Q: The target is the ribonuclease P protein component from unclassified Parcubacteria: MLSRANRLPRAGFEQNTGLRRTASRYFSMAYILKAPISGGAVVVSKKIAKKAVDRHLLKRRIKAILKPWCVSGRVIIIHARPGAAELPFTEMETELTALLQQSFPSGTMYTI

The starting antibody Fv, numbered sequentially along each chain, is: VH: QVQLQESGPGLVAPSQSLSITCTVSGFSLSDSNVNWVRQPPGKGLEWLGMISDQGKLYYNSALKSRLSISKDNSKSQVFLKMNSLHTDDTARYYCARTENITLEYWGQGTTVTVSS VL: DIVLTQSPASLSASVGETVTITCRASGNMNGFVAWYQQKQGKSPQLLVYYTYILADGVPSRFSGSGSGTQYSLKINSLQPDDFGSYYCQHNLWSFTFGGGTKLEIK

The two are predicted to dock like this:
């Protein structure tokens, strides 16, 4: 096969990560626009929610909002900031979606 | 429950081809990256390749000429093929699903012995 | 591809001790490092990802740290169940594993 469809990208080998950072009131985000895989991670420390059940709930809610965005080679890492555990889900979704829309120019499941 | 299970031939002769099937349950292959990893007896882990949720293929550069990964989303199966086997290809072969950018869910693995 | 070198290759320690395993890379990993535990005869299990995030169900006596080209896994107060092999992996630009560290009971 003269033209190989895929190897691990040489651009990825020669580049730094392309890791970018931004934040909103209740979330900080580290992200990559285009990586070999898509994925996400959520960090909720004891500073954010003291009880383990509350941390698990917050992680689950943030992961649910992130999952549709973790496509097309996007890597997204969210750290909750103080006050995030007390947000209603609708406000959390609004803030995270705005942060994600600002960070990923077009080509999302939300191509409004 | 997320589960992965490998099924392979057990014993294969040198110079022939290896085919292993990873059957998955508890998730959709259209939403997940699946990796192949092997481990020779008494040795460390070696990443072989990955098929992404989007169907993109990535291979270990040292083995790429001999590897082929594919999937069938409707059957919930991922396939590994390796050509031109050597006795050095004797190993336990795992499939693993990426979650949180890492290999969070692993199959039990299947042992393949390459011997005449 | 990024080459990962784990040290030590093997380590003997007693229950209750604290141990540290290191993973050095040939290029910057920018925090995209995972750690896996493998007990004899079992599949690997994820312990830590993105340098320091514990996988679900992993005890807090495990911790990860590092930056750039050097990363570590620390295990406080070793338990009998912690003996086995440990692997680091870069998981963004290449997916190579370190050579492994075998942790044995002294």
């Amino acid at each position: 096969m003269l033209s190989r469809a895929n190897r691990l990208p040489r651009a990825g080998f020669e580049q730094n990560t392309g890791l970018r950072r931004t934040a909103s009131r209740y979330f900080s985000m580290a992200y990559i626009l285009k990586a070999p895989i898509s994925g996400g991670a959520v960090v909720v420390s004891k500073k954010i929610a003291k009880k383990a059940v509350d941390r698990h709930l917050l992680k689950r809610r943030i992961k649910a909002i992130l999952k549709p965005w973790c496509v097309s080679g996007r890597v997204i890492i969210i750290h909750a900031r103080p006050g995030a555990a007390e947000l209603p889900f609708t406000e959390m979704e609004t803030e995270l979606t705005a942060l994600l829309q600002q960070s990923f120019p077009s080509g999302t499941m939300y191509t409004i | 429950q997320v589960q992965l299970q490998e099924s392979g031939p057990g014993l294969v002769a040198p110079s022939q081809s290896l085919s292993i099937t990873c059957t998955v349950s508890g998730f959709s292959l259209s939403d997940s990256n699946v990796n192949w990893v092997r481990q020779p007896p008494g040795k460390g882990l070696e990443w072989l390749g990955m098929i992404s949720d989007q169907g993109k293929l990535y291979y270990n550069s040292a083995l790429k000429s001999r590897l082929s990964i594919s999937k069938d989303n409707s059957k919930s199966q991922v396939f590994l093929k390796m050509n031109s086997l050597h006795t050095d290809d004797t190993a336990r072969y795992y499939c693993a699903r990426t979650e949180n950018i890492t290999l969070e869910y692993w199959g039990q693995g299947t042992t393949v012995t390459v011997s005449s | 591809d990024i080459v990962l070198t784990q040290s030590p290759a093997s380590l003997s320690a007693s229950v209750g001790e604290t141990v540290t395993i290191t993973c050095r890379a040939s290029g910057n990993m920018n925090g995209f490092v995972a750690w896996y535990q493998q007990k004899q005869g079992k599949s690997p299990q994820l312990l830590v990802y993105y340098t320091y995030i514990l996988a679900d169900g992993v005890p807090s006596r495990f911790s990860g740290s590092g930056s750039g080209t050097q990363y570590s896994l620390k295990i406080n107060s070793l338990q009998p169940d912690d003996f086995g092999s440990y692997y680091c992996q870069h998981n963004l630009w290449s997916f190579t594993f370190g050579g492994g560290t075998k942790l044995e009971i002294k």

The structures and the effect of every mutation are computed predictions, not measurements.

What happens with F to I at position 32 and L to V at position 92, both in VL?

A: Predicted binding is essentially unchanged, so the start remains the incumbent. In CDR-L1, F32 covers a hydrophobic patch formed by target L19, I32, V75 and I77, of which the smaller isoleucine reaches only I77. In CDR-L3, position 92 trades target I32 for V75. The pose shifts, letting VH E99 and N100 form a salt bridge and a hydrogen bond with target K63, while VH I101 meets target G40. These gains may offset the losses.

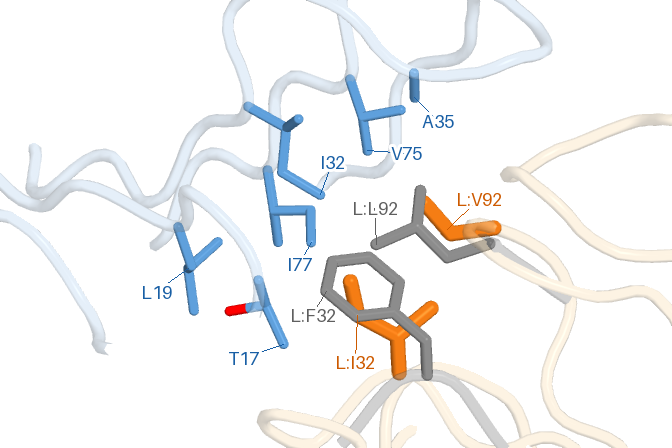
VL F to I at position 32 and L to V at position 92, with old side chains gray, new ones orange and target residues, including L19, I32, V75 and I77, blue. In every panel, a dashed line is a polar contact in that particular model; the text counts only contacts that most of the models share.

Q: What about VH N to S at position 33 and Y to R at position 59, with VL L to F at position 92?

A: The modelled interface deteriorates. In the incumbent, VH N33 hydrogen-bonds to the backbone of target S38, VL L92 touches target I32, and VH Y59 has no consistent partner. This design cannot be placed reliably on the target, so its contacts and the responsible mutation are unknown.

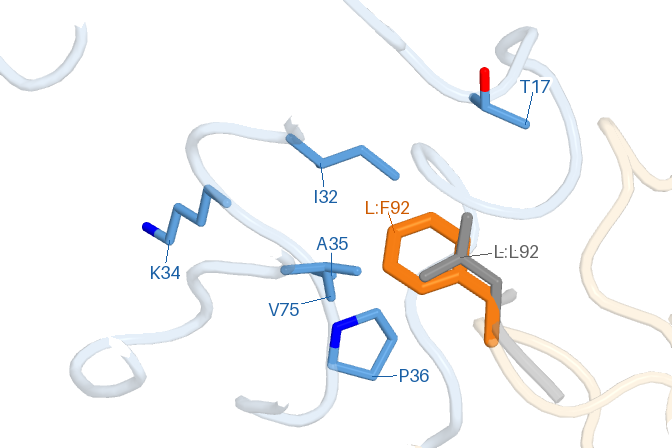
VL L to F at position 92, overlaid on the earlier pose near target T17, I32 and V75.

Q: And VH D to G at position 53 and Y to N at position 58, plus VL L to R at position 92?

A: Predicted binding is greatly reduced, with no dependable pose. VH D53 only grazes target S38, but VH Y58 rests against target P36 and VL L92 against target I32. Putting polar side chains at both nonpolar contacts is a plausible cause, though the effects cannot be separated.

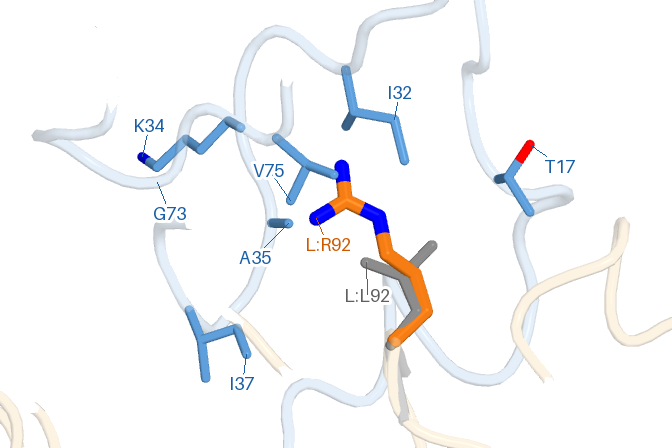
VL L to R at position 92, overlaid on the earlier pose near target I32, K34 and V75.

Q: How does VL fare with I to M at position 53 and F to I at position 95?

A: The modelled interface deteriorates sharply. The incumbent sets VL I53 against target V43 and VL F95 against target P36 and I37, while the new design's placement is uncertain. Both replacements are hydrophobic, which suggests that shape matters at one or both sites.

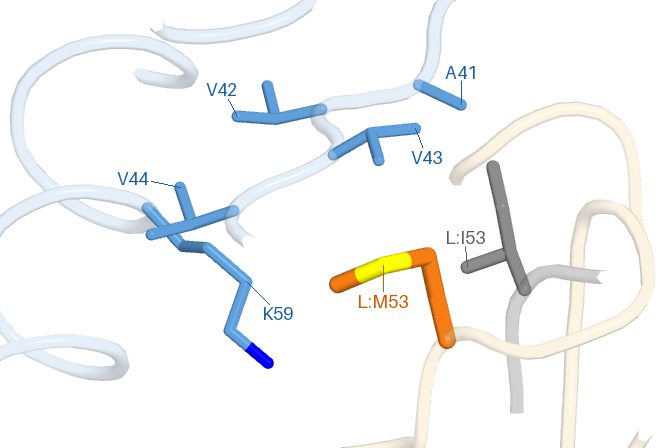
VL I to M at position 53, near target A41, V43 and K59.

Q: Suppose VL takes M to L at position 29, Y to K at position 50 and Y to R at position 52?

A: There is a large reduction in predicted binding, and no trustworthy pose. VL M29 has no regular partner, but in CDR-L2, Y50 lies against target I77 and Y52 hydrogen-bonds to target H79. Flexible, positive side chains may be poor substitutes for rings on this strand.

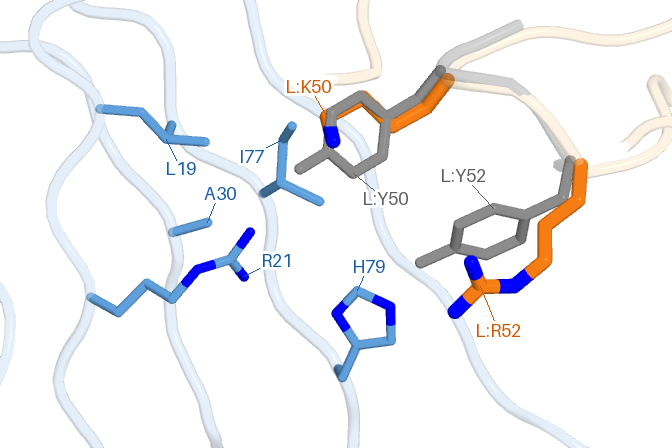
VL Y to K at position 50 and Y to R at position 52, overlaid on the earlier pose near target R21, I77 and H79.

Q: What of VH Y to F at position 58, with VL F to W at position 32 and I to T at position 53?

A: Predicted binding is reduced. The original residues meet target P36, the patch around L19, and V43, respectively. Tryptophan might crowd that patch, and threonine offers less nonpolar surface, but the pose is too uncertain to tell.

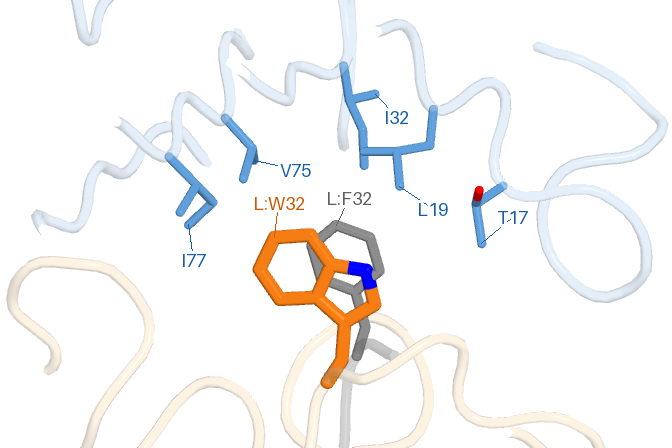
VL F to W at position 32, near target L19, I32, V75 and I77.

Q: What does S to N at position 52 of VH do alone?

A: The modelled interface improves, making this design the incumbent. In CDR-H2, serine has no lasting contact, whereas asparagine hydrogen-bonds to the backbone of target P36. Its longer amide side chain probably spans a gap that serine cannot. The pose also shifts, bringing VH N33 against target I37.

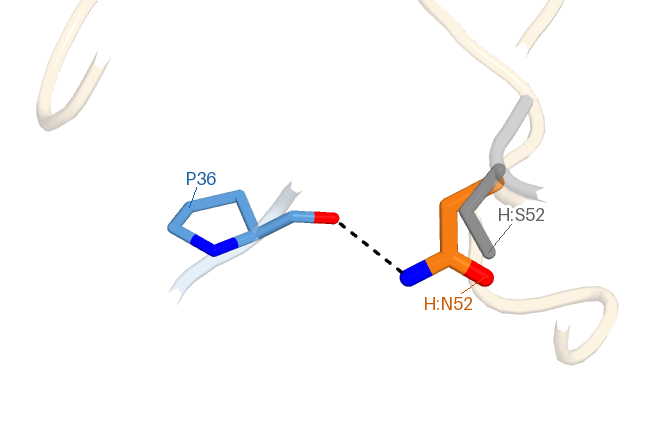
VH S to N at position 52, beside target P36.

Q: And W to R at position 93 of VL?

A: This reduces predicted binding. In the incumbent's pose, the CDR-L3 tryptophan leans on target I32, while arginine only brushes target Q15 and T17. Losing the broad ring seems to outweigh a contact gained between VH I101 and target V75.

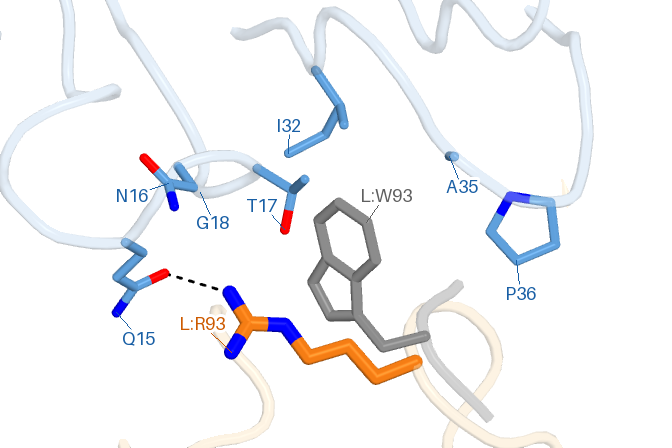
VL W to R at position 93, near target Q15, T17, I32 and P36.

Q: What follows from VL N to D at position 30, V to L at position 33 and T to A at position 51?

A: Predicted binding is improved, and all three mutations carry forward. VL N30 touches target L19; aspartate keeps that contact and also nestles against target T17, forming a hydrogen bond. A carboxylate is a good acceptor for this polar loop residue. VL positions 33 and 51 have no stable target contact before or after, but could adjust the loops, so the credit belongs to the set.

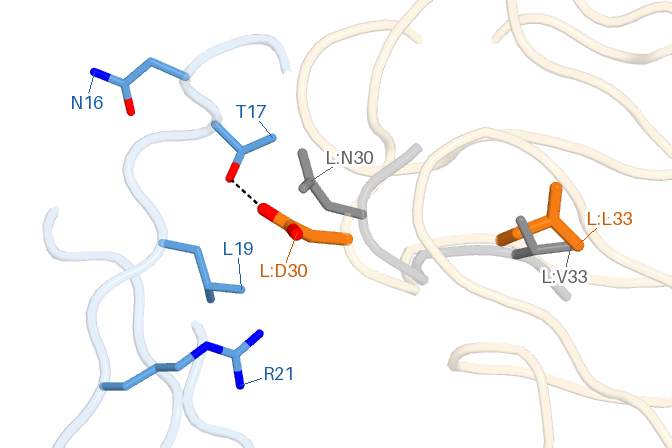
VL N to D at position 30 and V to L at position 33, with target T17, L19 and R21.

Q: How about VL D to T at position 30, Y to V at position 52 and I to K at position 53?

A: The modelled interface deteriorates severely, leaving the new contacts unresolved. The mutations replace VL D30 and Y52, which hydrogen-bond to target T17 and H79. They also alter both VL residues that cover target V43, Y52 and I53, and a lysine may suit that nonpolar spot poorly.

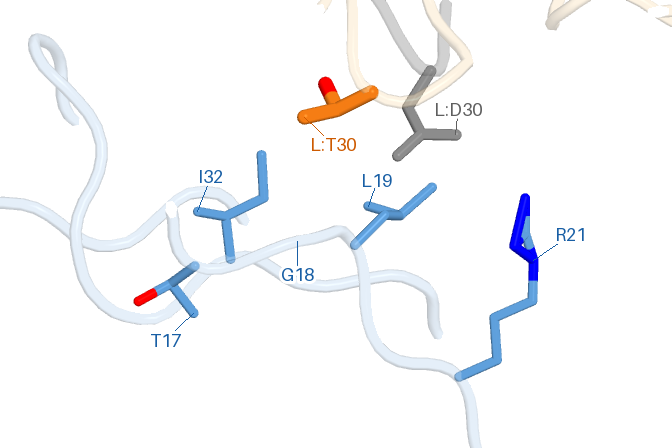
VL D to T at position 30, near target T17, L19 and R21.

Q: What if VH has just I to N at position 101?

A: Predicted binding is reduced by a wide margin. This CDR-H3 isoleucine fits against target I37 and G39, and with asparagine no reliable arrangement emerges. Since the two are similar in size, the site probably needs a nonpolar side chain.

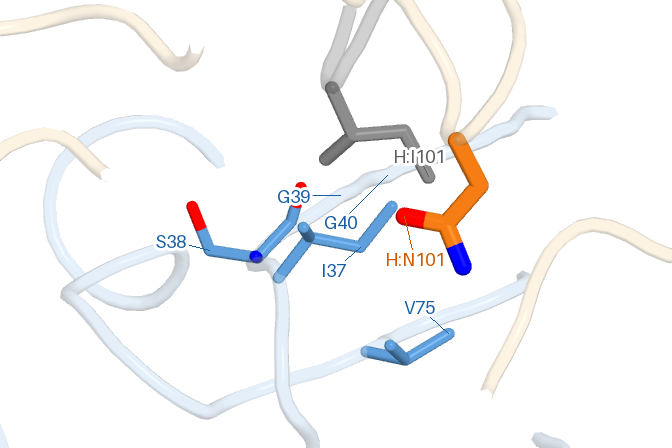
VH I to N at position 101, near target I37, G39 and V75.

Q: And VH T to I at position 98 together with VL W to Y at position 93?

A: The modelled interface improves, and the incumbent now includes both. VH T98 scarcely reaches target I37, whereas the larger, nonpolar isoleucine settles against it. VL Y93 gives up target I32 but preserves tryptophan's contacts with target T17, A35 and P36, including the hydrogen bond to the T17 backbone. Better burial of target I37 is a likely contributor, though neither mutation is tested alone.

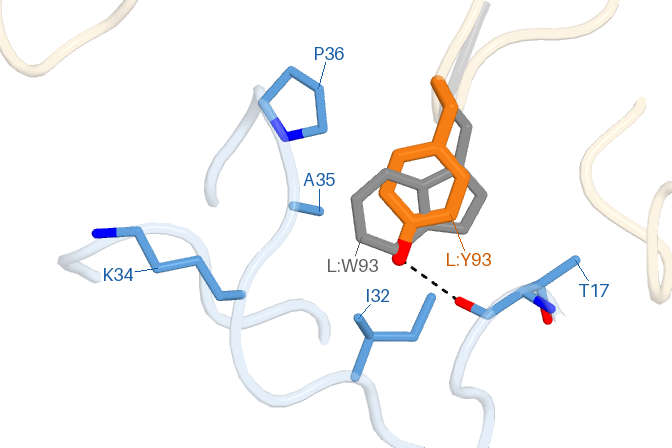
VL W to Y at position 93, near target T17, I32, A35 and P36.

Q: What comes of VH L to T at position 57 and I to L at position 101?

A: Predicted binding is reduced. VH position 57 has no regular partner either way. VH L101 keeps target I37 and G39 and adds V75 and I77, but VH D53 loses its hydrogen bond to target S38, and VL F95 leaves target P36. Touching more residues need not mean a better fit.

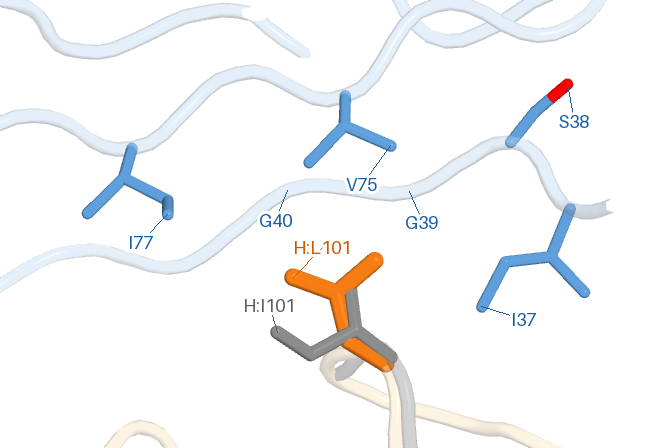
VH I to L at position 101, near target I37, G39, V75 and I77.

Q: What if VH I to L at position 101 comes with VH Q to K at position 54 and K to N at position 56?

A: Again the modelled interface deteriorates. VH L101 adds target V75, VH position 54 loosens its contact with target S72, and VH position 56 stays unengaged. The bond from VH D53 to target S38 disappears here too. Both designs share the leucine, hinting that isoleucine's branching fits better, without isolating it.

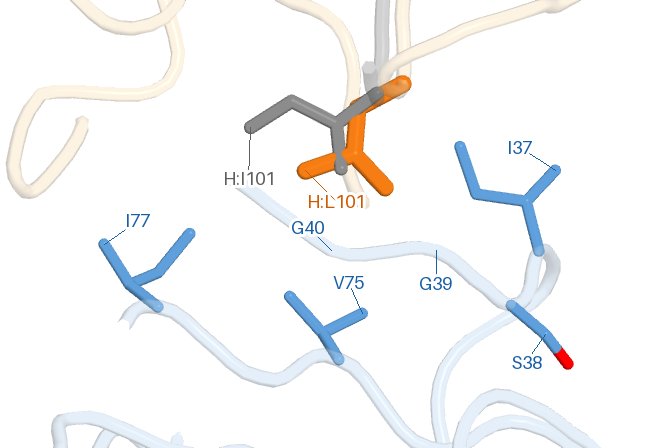
VH I to L at position 101, with target I37, S38, G39 and V75.

Q: What about G to K at position 27 of VL?

A: Predicted binding stays about level, and the incumbent stands. Neither residue engages the target consistently, so this CDR-L1 site probably lies outside the interface.

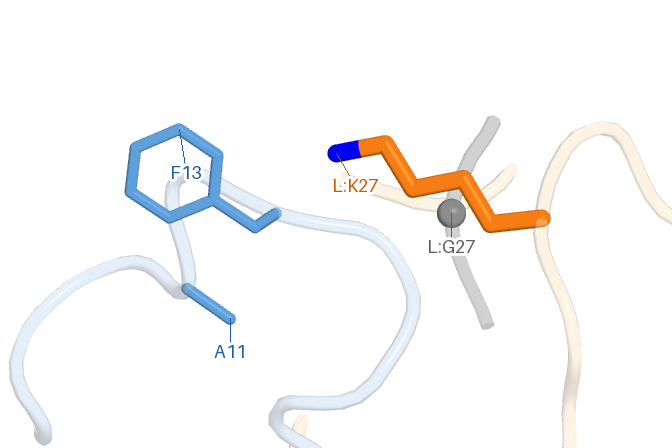
VL G to K at position 27, with target A11 and F13.

Q: How does Y to D at position 58 of VH fare?

A: The modelled interface deteriorates. The CDR-H2 tyrosine lies against target P36, and aspartate loses that contact. A short, charged side chain seems ill suited to covering a proline ring.

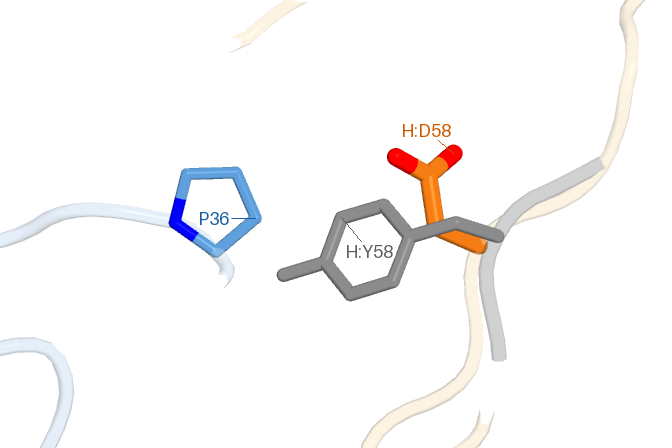
VH Y to D at position 58, beside target P36.

Q: And Y to M at position 58 of VH?

A: Predicted binding is about the same, so tyrosine stays. Methionine maintains the contact with target P36, although VL F95 loses its own. Alongside the aspartate result, this suggests that nonpolar reach matters more here than aromaticity.

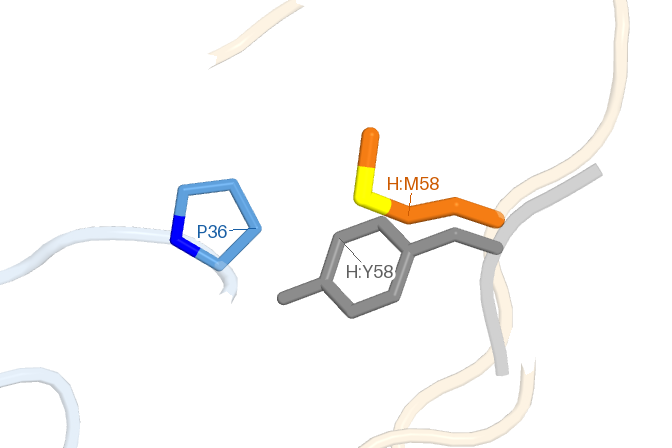
VH Y to M at position 58, beside target P36.

Q: What happens with VH Q to K at position 54 and VL M to I at position 29?

A: The modelled interface holds roughly steady, and neither mutation is kept. VH position 54 loses target S72, while VL position 29 skims target T17 either way. VL F95 loses target I37, and VH D53 its hydrogen bond to target S38. That bond's loss alone therefore seems unlikely to explain the two designs with VH L101.

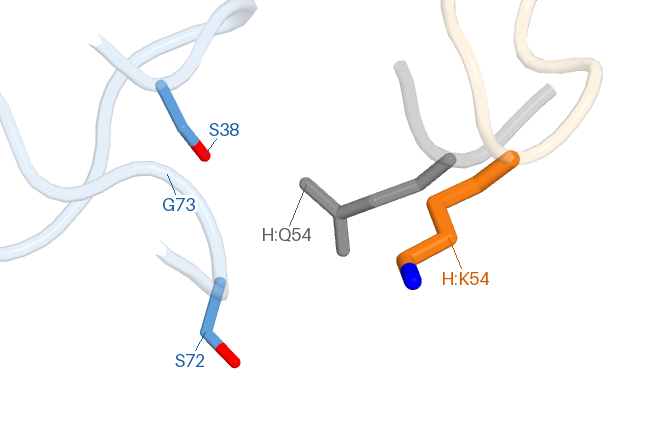
VH Q to K at position 54, near target S38, S72 and G73.

Q: Which design is best overall?

A: It is the incumbent carrying VH N52 and I98 with VL D30, L33, A51 and Y93. Its predicted binding is greatly improved over the start, and its interface is modelled with confidence.

Its sequence is: VH: QVQLQESGPGLVAPSQSLSITCTVSGFSLSDSNVNWVRQPPGKGLEWLGMINDQGKLYYNSALKSRLSISKDNSKSQVFLKMNSLHTDDTARYYCARIENITLEYWGQGTTVTVSS VL: DIVLTQSPASLSASVGETVTITCRASGNMDGFLAWYQQKQGKSPQLLVYYAYILADGVPSRFSGSGSGTQYSLKINSLQPDDFGSYYCQHNLYSFTFGGGTKLEIK

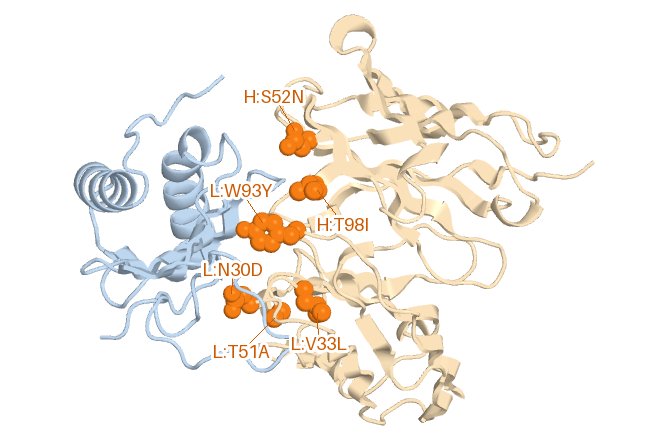
The whole final complex, with the target pale blue, the binder pale orange and side chains that differ from the start as orange spheres.

Q: What does this target want from a binder?

A: The predictions favor nonpolar cover around the target loop at P36 and I37, supplied by VH M50, Y58, I98 and I101 and VL Y93 and F95. Single mutations support a hydrophobic residue at VH 101, tyrosine or methionine at VH 58, and a ring over arginine at VL 93.

On the target's strands and nearby L19, the favored design keeps aromatic VL F32 and Y50 and aliphatic VL I53 and L92, though the evidence there comes from combined mutations.

Polar groups are favored where they reach a partner: VH N52 to the backbone of target P36, VL D30 and Y93 to target T17, and VL Y52 to target H79. Of these bonds, only the first is tied to an improvement by a single mutation.

The predictions argue against putting charged or small polar residues at the nonpolar contacts, and against assuming that hydrophobic side chains of different shapes are interchangeable.